# Mutating a minibinder against a Bacteroidota glyoxalase

The target is a glyoxalase from Bacteroidota.

Target sequence: MSTVKIPNGHQAVMPYLMLDKAVRFQDFVTQVLDGEVVSTHFQEDEPTLIKHAEVRIGESTIMFCDSRGEWPAQPANLFVYVENADETYAKALESGATSMMEPADQDYGRSCGVTDPCGNVWWITSVI

Starting binder sequence: GLPVERVGGVVMRYRVSVLTKLRPGPDYPWFLVATEVNARVVAEEAAERVRELFAEVPPENLRVEIERLN

Computed backbone of the complex, before any changes:
């Protein structure tokens, strides 16, 4: 492995999402994707806005914050492996996501797509 | 800046908690996100803002609570 030093719990490429309604994203990930909250820091002047937060899904950490002023929200496309794509799809819809693609068998696994309440698209796959 | 409430030189602390669950019933756990503020009026405004941010969550699956910590 290279000589790049990476903090424990981080990885070389870190998603860093600037989101509208970032607290809702944190809730979605924990409810739907078995995400673990690593840290959540709110803005002092706007206590419902996230200044910086981290969630962990499996071995991957996502950083995120609320967009402010000149830093507009930039929703992402994220591909995530899960144990059961059908179950995760149902949870996502129950947690306010909308369907992009119903679960279907693909060469690379059982796959579906949803748009979360913050506008991120999640491509969800379970390897059969 | 936000209002800061002091009593006898001590900064007051309030926790605003948002609890959500996927489905109603005892088999589905509540998940918690919380923020802290230093005045009750700020906590009340934050709680109202949180309800707006979670507007699509059914009311039976959402609880917003304010707790004084000191």
């Amino acid at each position: 492995m290279s000589t790049v030093k990476i903090p424990n719990g981080h990885q070389a490429v870190m998603p860093y999402l600037m989101l509208d309604k970032a607290v809702r994203f944190q809730d979605f990930v924990t409810q739907v994707l078995d995400g673990e909250v690593v840290s959540t820091h709110f803005q002092e002047d706007e206590p419902t806005l996230i200044k910086h937060a981290e969630v962990r899904i499996g071995e991957s950490t996502i950083m995120f914050c609320d967009s402010r002023g000149e830093w507009p929200a930039q929703p992402a496309n994220l591909f995530v492996y899960v144990e059961n794509a059908d179950e995760t799809y149902a949870k996502a819809l129950e947690s306010g996501a909308t369907s992009m693609m119903e679960p279907a068998d693909q060469d690379y696994g059982r796959s579906c797509g949803v748009t979360d309440p913050c506008g991120n698209v999640w491509w969800i796959t379970s390897v059969i | 800046g936000l209002p800061v409430e002091r009593v006898g030189g001590v900064v007051m602390r309030y926790r605003v908690s948002v609890l959500t669950k996927l489905r109603p019933g005892p088999d589905y756990p509540w998940f918690l996100v919380a923020t802290e503020v230093n005045a009750r009026v700020v906590a009340e405004e934050a709680a109202e803002r949180v309800r707006e941010l979670f507007a699509e969550v059914p009311p039976e699956n959402l609880r917003v609570e304010i707790e004084r910590l000191n």

All structures and binding outcomes here come from computation, and none has been measured.

## 1. Leu2→Tyr + Thr20→Lys + Glu56→Asp

In the starting binder, our first template, Leu2 touches the target's Asp45 and Pro47, Thr20 hydrogen-bonds to its Asp27 and Gln31, and Glu56 forms a salt bridge with its Arg24. What happens when all three change?

The mutant is computed to be strongly unfavorable, with no reliable binding arrangement. Losing threonine's short-range hydrogen bonds is a plausible cause, but the three effects cannot be separated.

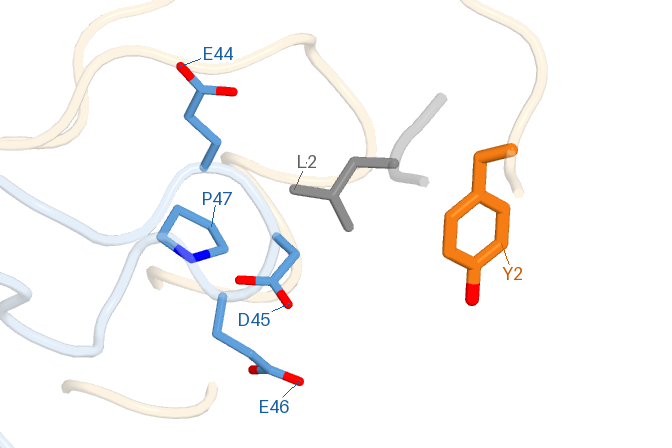
Leu2→Tyr is overlaid on the template's pose near target Asp45 and Pro47, with the old side chain gray, the new one orange and target residues blue. Only one of the repeated predictions is pictured each time, with dashes for its possible hydrogen bonds; some don't hold up in repeat predictions, and the text doesn't count them.

## 2. Arg23→His + Val33→Ser + Glu56→Asp

Binder Arg23 and Glu56 form salt bridges with target Glu94 and Arg24, while binder Val33 rests against target Phe42. How do these three replacements fare?

They are predicted to diminish binding sharply, leaving the binder's placement uncertain. Histidine is shorter than arginine and mostly uncharged, and serine offers little to an aromatic ring, so either could contribute.

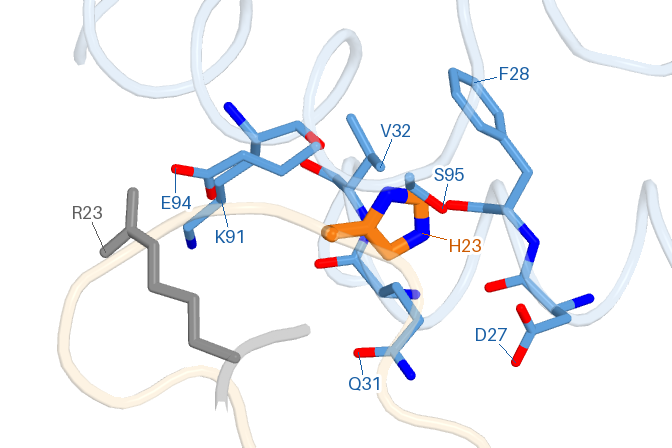
Arg23→His is superimposed on the template's pose near target Lys91, Glu94 and Ser95.

## 3. Leu22→Ala

Leu22, in a binder loop, leans on the target's helical Lys91 and Glu94. Does trimming it matter?

Predicted binding is essentially unchanged, and the template keeps leucine. Ala22 gives up those contacts and shows a backbone hydrogen bond to target Gln31. Either the leucine adds little, it seems, or that bond compensates.

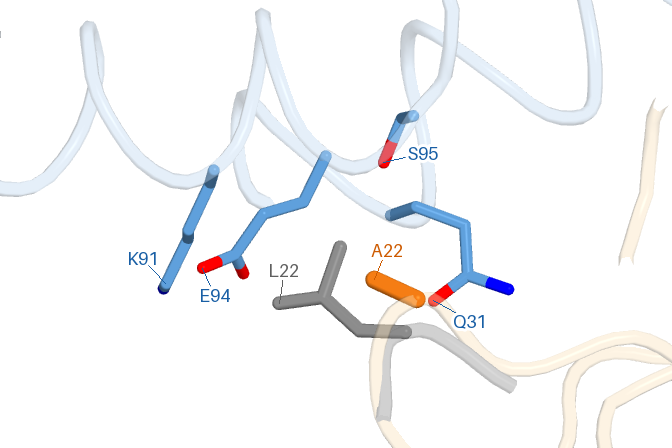
Leu22→Ala is shown with target Gln31, Lys91 and Glu94.

## 4. Phe54→His

Phe54, on the binder's helix, lies against target Val23, Arg24 and Asp27. Can histidine's ring do the same job?

The modelled interface deteriorates severely, and no dependable pose emerges. A smaller, polar ring probably makes a poor cover for Val23 and the hydrocarbon portion of Arg24.

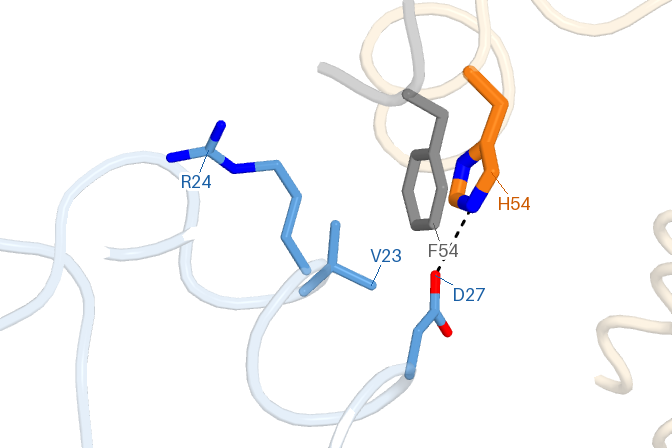
Phe54→His appears beside target Val23, Arg24 and Asp27.

## 5. Leu2→Val + Arg23→Ile

Binder Leu2 meets the target loop at Asp45 and Pro47, and binder Arg23 pairs with target Glu94. What follows from putting β-branched hydrophobic residues at both positions?

The pair is computed to be highly unfavorable, with no clear docking position. Isoleucine cannot form a salt bridge, and valine may fall short of the loop; either loss might be responsible.

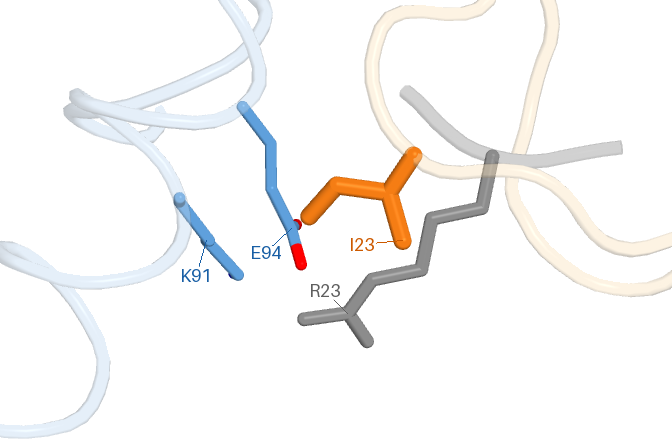
Arg23→Ile is laid over the template's pose beside target Lys91 and Glu94.

## 6. Leu2→Arg + Phe54→Tyr

This mutant puts a positive charge where Leu2 touches target Asp45 and Pro47, and adds a hydroxyl to the ring covering target Val23, Arg24 and Asp27. How does the interface respond?

It deteriorates greatly in the model, which no longer places the binder with certainty. The hydroxyl may be hard to accommodate, although the arginine could also be responsible.

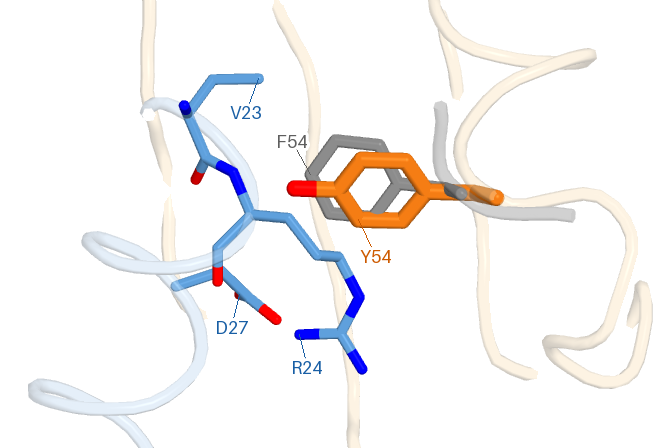
Phe54→Tyr is overlaid on the template's pose with target Val23, Arg24 and Asp27.

## 7. Phe31→Gln + Arg49→Glu + Phe54→Ile

Binder Phe31 contacts target Gln31, binder Arg49 touches target Thr48 and pairs with Glu46, and binder Phe54 covers the target's Val23 patch. What comes of replacing both rings and reversing the charge?

Predicted binding diminishes steeply, and the complex is poorly defined. Glutamate may repel target Glu46, while isoleucine lacks phenylalanine's broad, flat face.

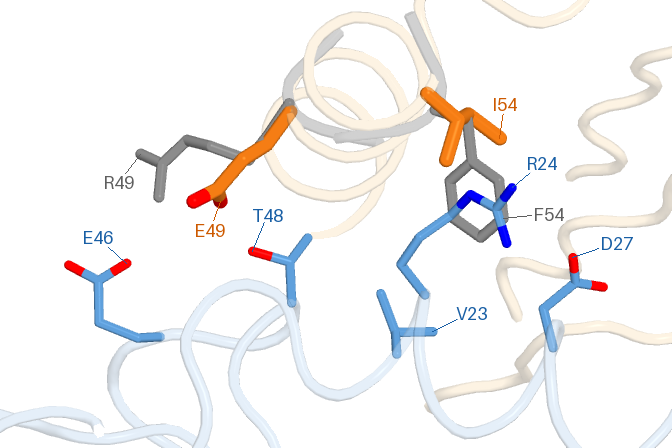
Phe54→Ile and Arg49→Glu are superimposed on the template's pose near target Val23, Arg24, Asp27, Glu46 and Thr48.

## 8. Val50→Phe

Val50, on the binder's helix, only grazes target Thr48. What does a much larger side chain do here?

The mutation is predicted to boost binding greatly, and this mutant becomes the template. Phe50 reaches target Val23, Phe42 and Thr48. Its ring apparently fills a largely hydrophobic space that valine is too short to occupy.

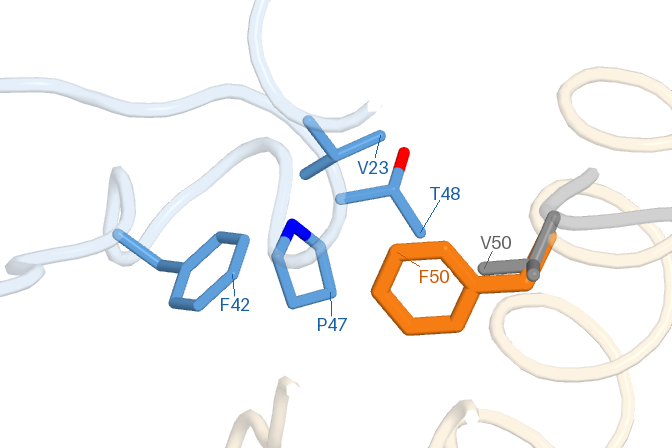
Val50→Phe is shown among target Val23, Phe42, Pro47 and Thr48.

## 9. Ala46→Tyr + Arg49→Lys + Phe54→Trp

Along the new template's helix, Ala46 brushes target Pro47 and Thr48, Arg49 touches target Thr48, and Phe54 still covers target Val23, Arg24 and Asp27. What do two bulkier residues and a lysine bring?

The combination is computed to be very unfavorable and yields no trustworthy pose. Crowding by tyrosine or tryptophan is a reasonable guess, though neither is tested alone.

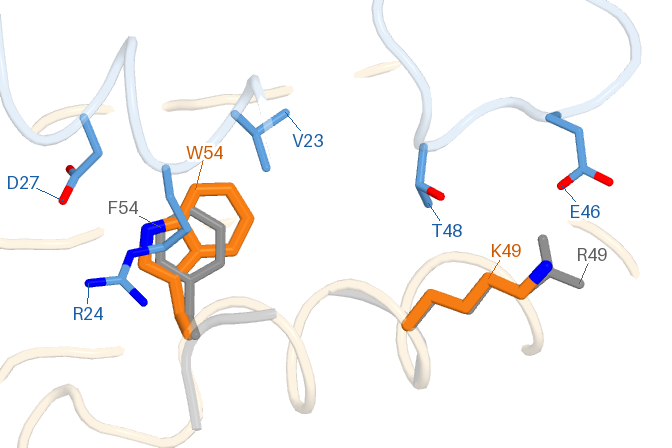
Phe54→Trp and Arg49→Lys are laid over the template's pose near target Val23, Arg24, Asp27 and Thr48.

## 10. Lys21→Arg + Phe31→His + Val33→Ile

Binder Lys21 lightly touches target Gln31, binder Phe31 rests on that same residue, and binder Val33 meets target Phe42. How does this trio compare?

The modelled interface deteriorates, so the template stands. Arg21 remains marginal, His31 touches target Thr30 and hydrogen-bonds to Gln31, and Ile33 meets target Gln26, Asp27 and Thr30, with a backbone hydrogen bond to Gln26.

Elsewhere, binder Leu2 leaves the target loop and Thr35 loses target Phe42, while binder Glu36, Val42 and Ala46 gain contacts. This suggests that the whole binder shifts into a less suitable position.

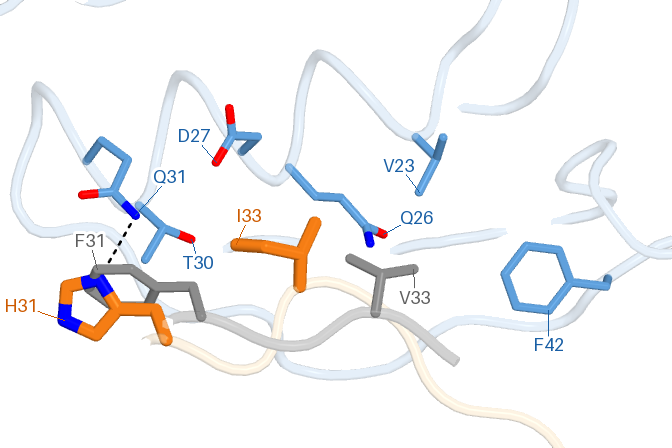
Val33→Ile and Phe31→His appear with target Gln26, Asp27, Thr30, Gln31 and Phe42.

## 11. Thr20→Arg + Arg23→Asn + Ala46→Asn

On the binder, Thr20 hydrogen-bonds to target Asp27 and Gln31, Arg23 pairs with target Glu94, and Ala46 skims target Pro47 and Thr48. What is the effect of exchanging all three?

Binding is predicted to diminish drastically, with no settled arrangement of the chains. Asparagine cannot replace the charge of Arg23, and arginine may be too long for the threonine's site.

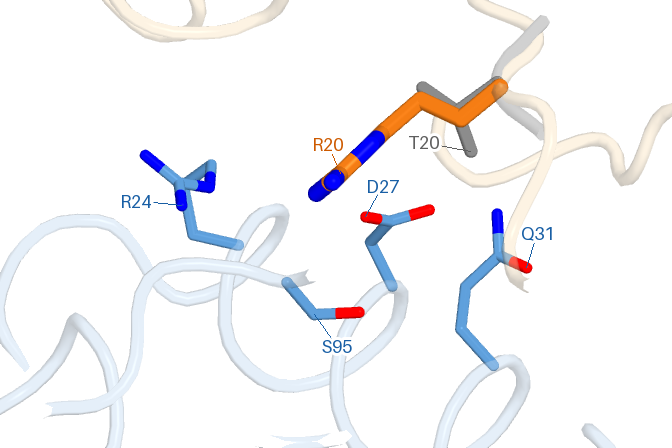
Thr20→Arg is overlaid on the template's pose near target Arg24, Asp27, Gln31 and Ser95.

## 12. Val33→Ile + Arg49→Ser

Binder Val33 contacts target Phe42, and binder Arg49 contacts target Thr48. What if the first grows and the second shrinks?

The pair is computed to be favorable and is carried into the template. Ile33 lies against target Val23, Gln26 and Asp27, Ser49 keeps the Thr48 contact, and binder Leu53 takes over from Phe50 in touching target Val23.

Isoleucine's extra carbon may improve the fit to the target helix. However, it also appears in the unfavorable mutant 10, so the credit belongs to the pair.

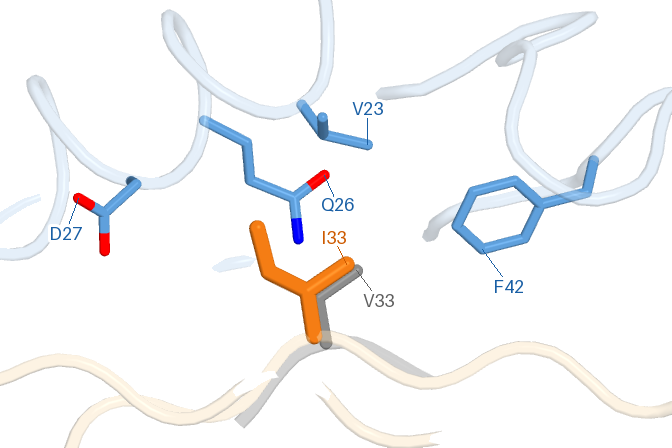
Val33→Ile is shown with target Val23, Gln26, Asp27 and Phe42.

## 13. Val37→Trp

Val37, on the binder's second strand, sits against target Pro47. How does tryptophan fare in its place?

The modelled interface deteriorates badly, and the binder's position becomes unreliable. Aromatic rings often stack well on proline, but this spot probably lacks room for one so large.

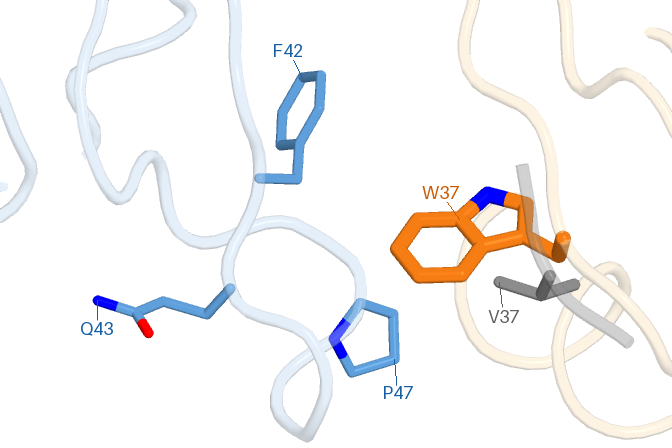
Val37→Trp appears beside target Phe42, Gln43 and Pro47.

## 14. Thr20→Tyr

Thr20, on the binder's first strand, hydrogen-bonds to target Asp27 and Gln31. Can another hydroxyl-bearing residue stand in?

Tyrosine is computed to be strongly unfavorable, giving no credible pose. Its hydroxyl lies much farther from the backbone. Together with the lysine and arginine mutants, this suggests that the site needs a short polar side chain.

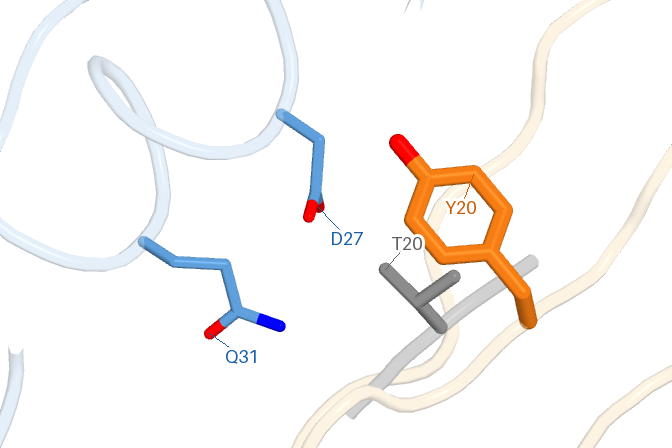
Thr20→Tyr is shown next to target Asp27 and Gln31.

## 15. Phe31→Arg

In the current template, binder Phe31 touches target Thr30 and Gln31. What does a flexible, charged side chain change?

The mutation is computed to be about neutral and is not kept. Arg31 retains the Gln31 contact, binder Ile33 trades target Asp27 for Phe42, and binder Leu22 loses target Glu94. An aromatic ring seems dispensable here.

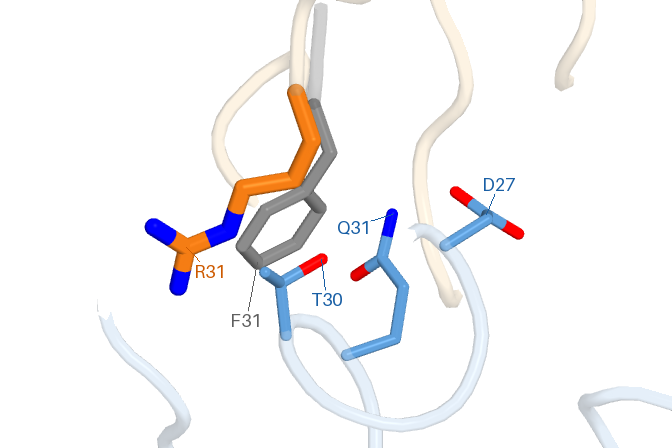
Phe31→Arg appears with target Asp27, Thr30 and Gln31.

## 16. Phe31→Asn + Ser49→Tyr + Phe50→Arg

Binder Phe31 lies on target Thr30 and Gln31, while binder Ser49 and Phe50 both meet target Thr48. How does this redistribution of rings and polar groups turn out?

It is predicted to diminish binding severely, with no well-defined complex. A charge in the largely hydrophobic surroundings of position 50 is a likely cost, though the other mutations may add to it.

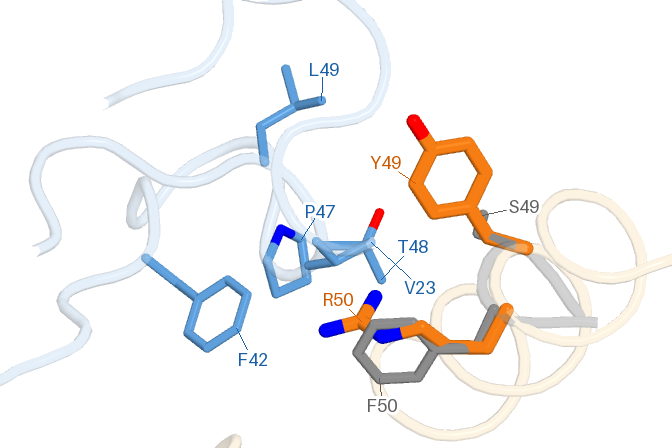
Ser49→Tyr and Phe50→Arg are superimposed on the template's pose near target Val23, Phe42, Pro47 and Thr48.

## 17. Ser49→Arg + Phe50→Leu + Phe54→Asp

Binder Ser49 and Phe50 touch target Thr48, and binder Phe54 covers target Val23, Arg24 and Asp27. What happens when arginine returns and both rings go?

The modelled interface deteriorates sharply, leaving no contacts that can be trusted. Earlier templates accommodate Arg49, so the lost rings are likelier causes. Aspartate removes hydrophobic surface and may also repel target Asp27.

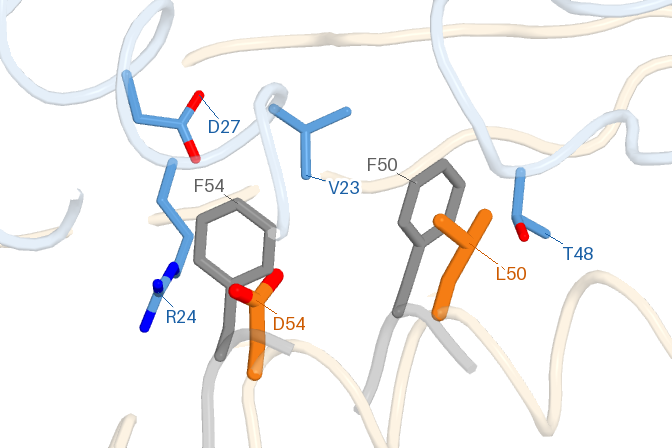
Phe54→Asp and Phe50→Leu are shown with target Val23, Arg24, Asp27 and Thr48.

## 18. Phe31→Arg + Leu32→Ala + Glu56→Asp

On the binder, Phe31 touches target Thr30 and Gln31, Leu32 has no consistent target contact, and Glu56 pairs with target Arg24. What do these mutations do together?

They are predicted to boost binding, and the mutant becomes the template. Arg31 keeps both contacts and adds a hydrogen bond to target Gln31, Asp56 preserves the salt bridge, and Ala32 still has no steady partner. Binder Arg23 gains packing against target Glu94 as Leu22 loses it, and binder Leu53 leaves target Val23.

The new hydrogen bond may help, but Phe31→Arg alone is neutral, so the gain appears to need at least one companion mutation. The contacts do not reveal which.

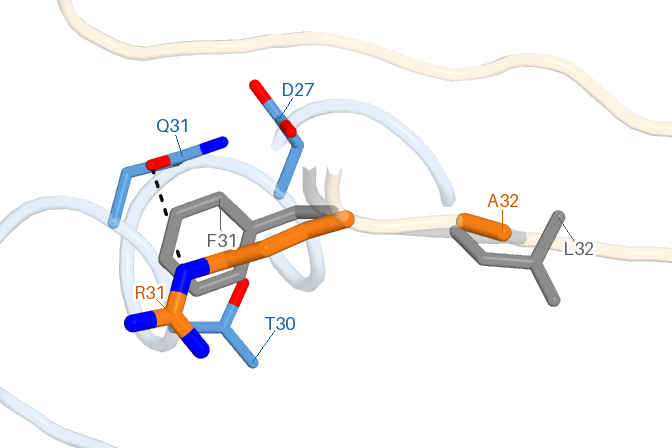
Phe31→Arg and Leu32→Ala appear with target Asp27, Thr30 and Gln31.

## The resulting design

Mutant 18 is the best overall, with a confidently modelled interface and far better predicted binding than the start. It carries Phe31→Arg + Leu32→Ala + Val33→Ile + Arg49→Ser + Val50→Phe + Glu56→Asp.

Final binder sequence: GLPVERVGGVVMRYRVSVLTKLRPGPDYPWRAIATEVNARVVAEEAAESFRELFADVPPENLRVEIERLN

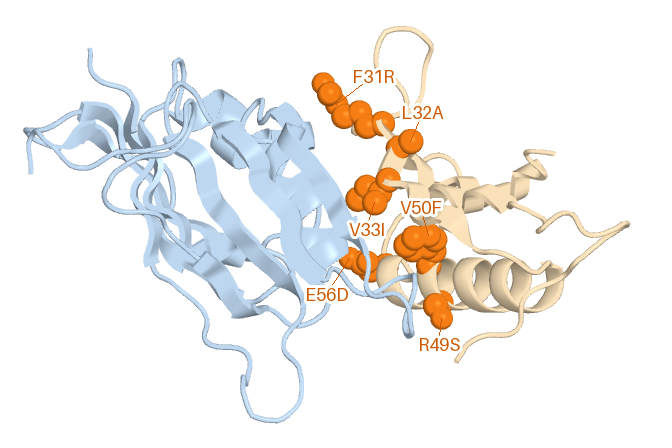
The whole final complex is shown with the target pale blue, the binder pale orange and the side chains that differ from the start as orange spheres.

## What this target wants from a binder

The predictions favor a hydrophobic center with phenylalanine at binder positions 50 and 54. Phe50, which ends up against target Thr48, gives the only gain traced to a single mutation. Phe54 covers target Val23, Arg24 and Asp27, and every mutant replacing it fares far worse, although only histidine is tested alone. Binder Ile33 and Ser49 are favored as a pair.

Around this center, the models favor a short hydrogen-bonding Thr20 facing target Asp27 and Gln31, and a compact Val37 against target Pro47. The best design also keeps two salt bridges, from binder Arg23 to target Glu94 and from an acid at binder position 56 to target Arg24, along with Leu2 on the target loop; their individual contributions are untested. Binder positions 22 and 31 are more forgiving, accepting alanine and arginine respectively.

The predictions argue against bulky residues at binder positions 20 and 37 and against replacing Phe54. On the weaker evidence of combined mutations, they also discourage placing a charge at position 50 or removing the one at position 23.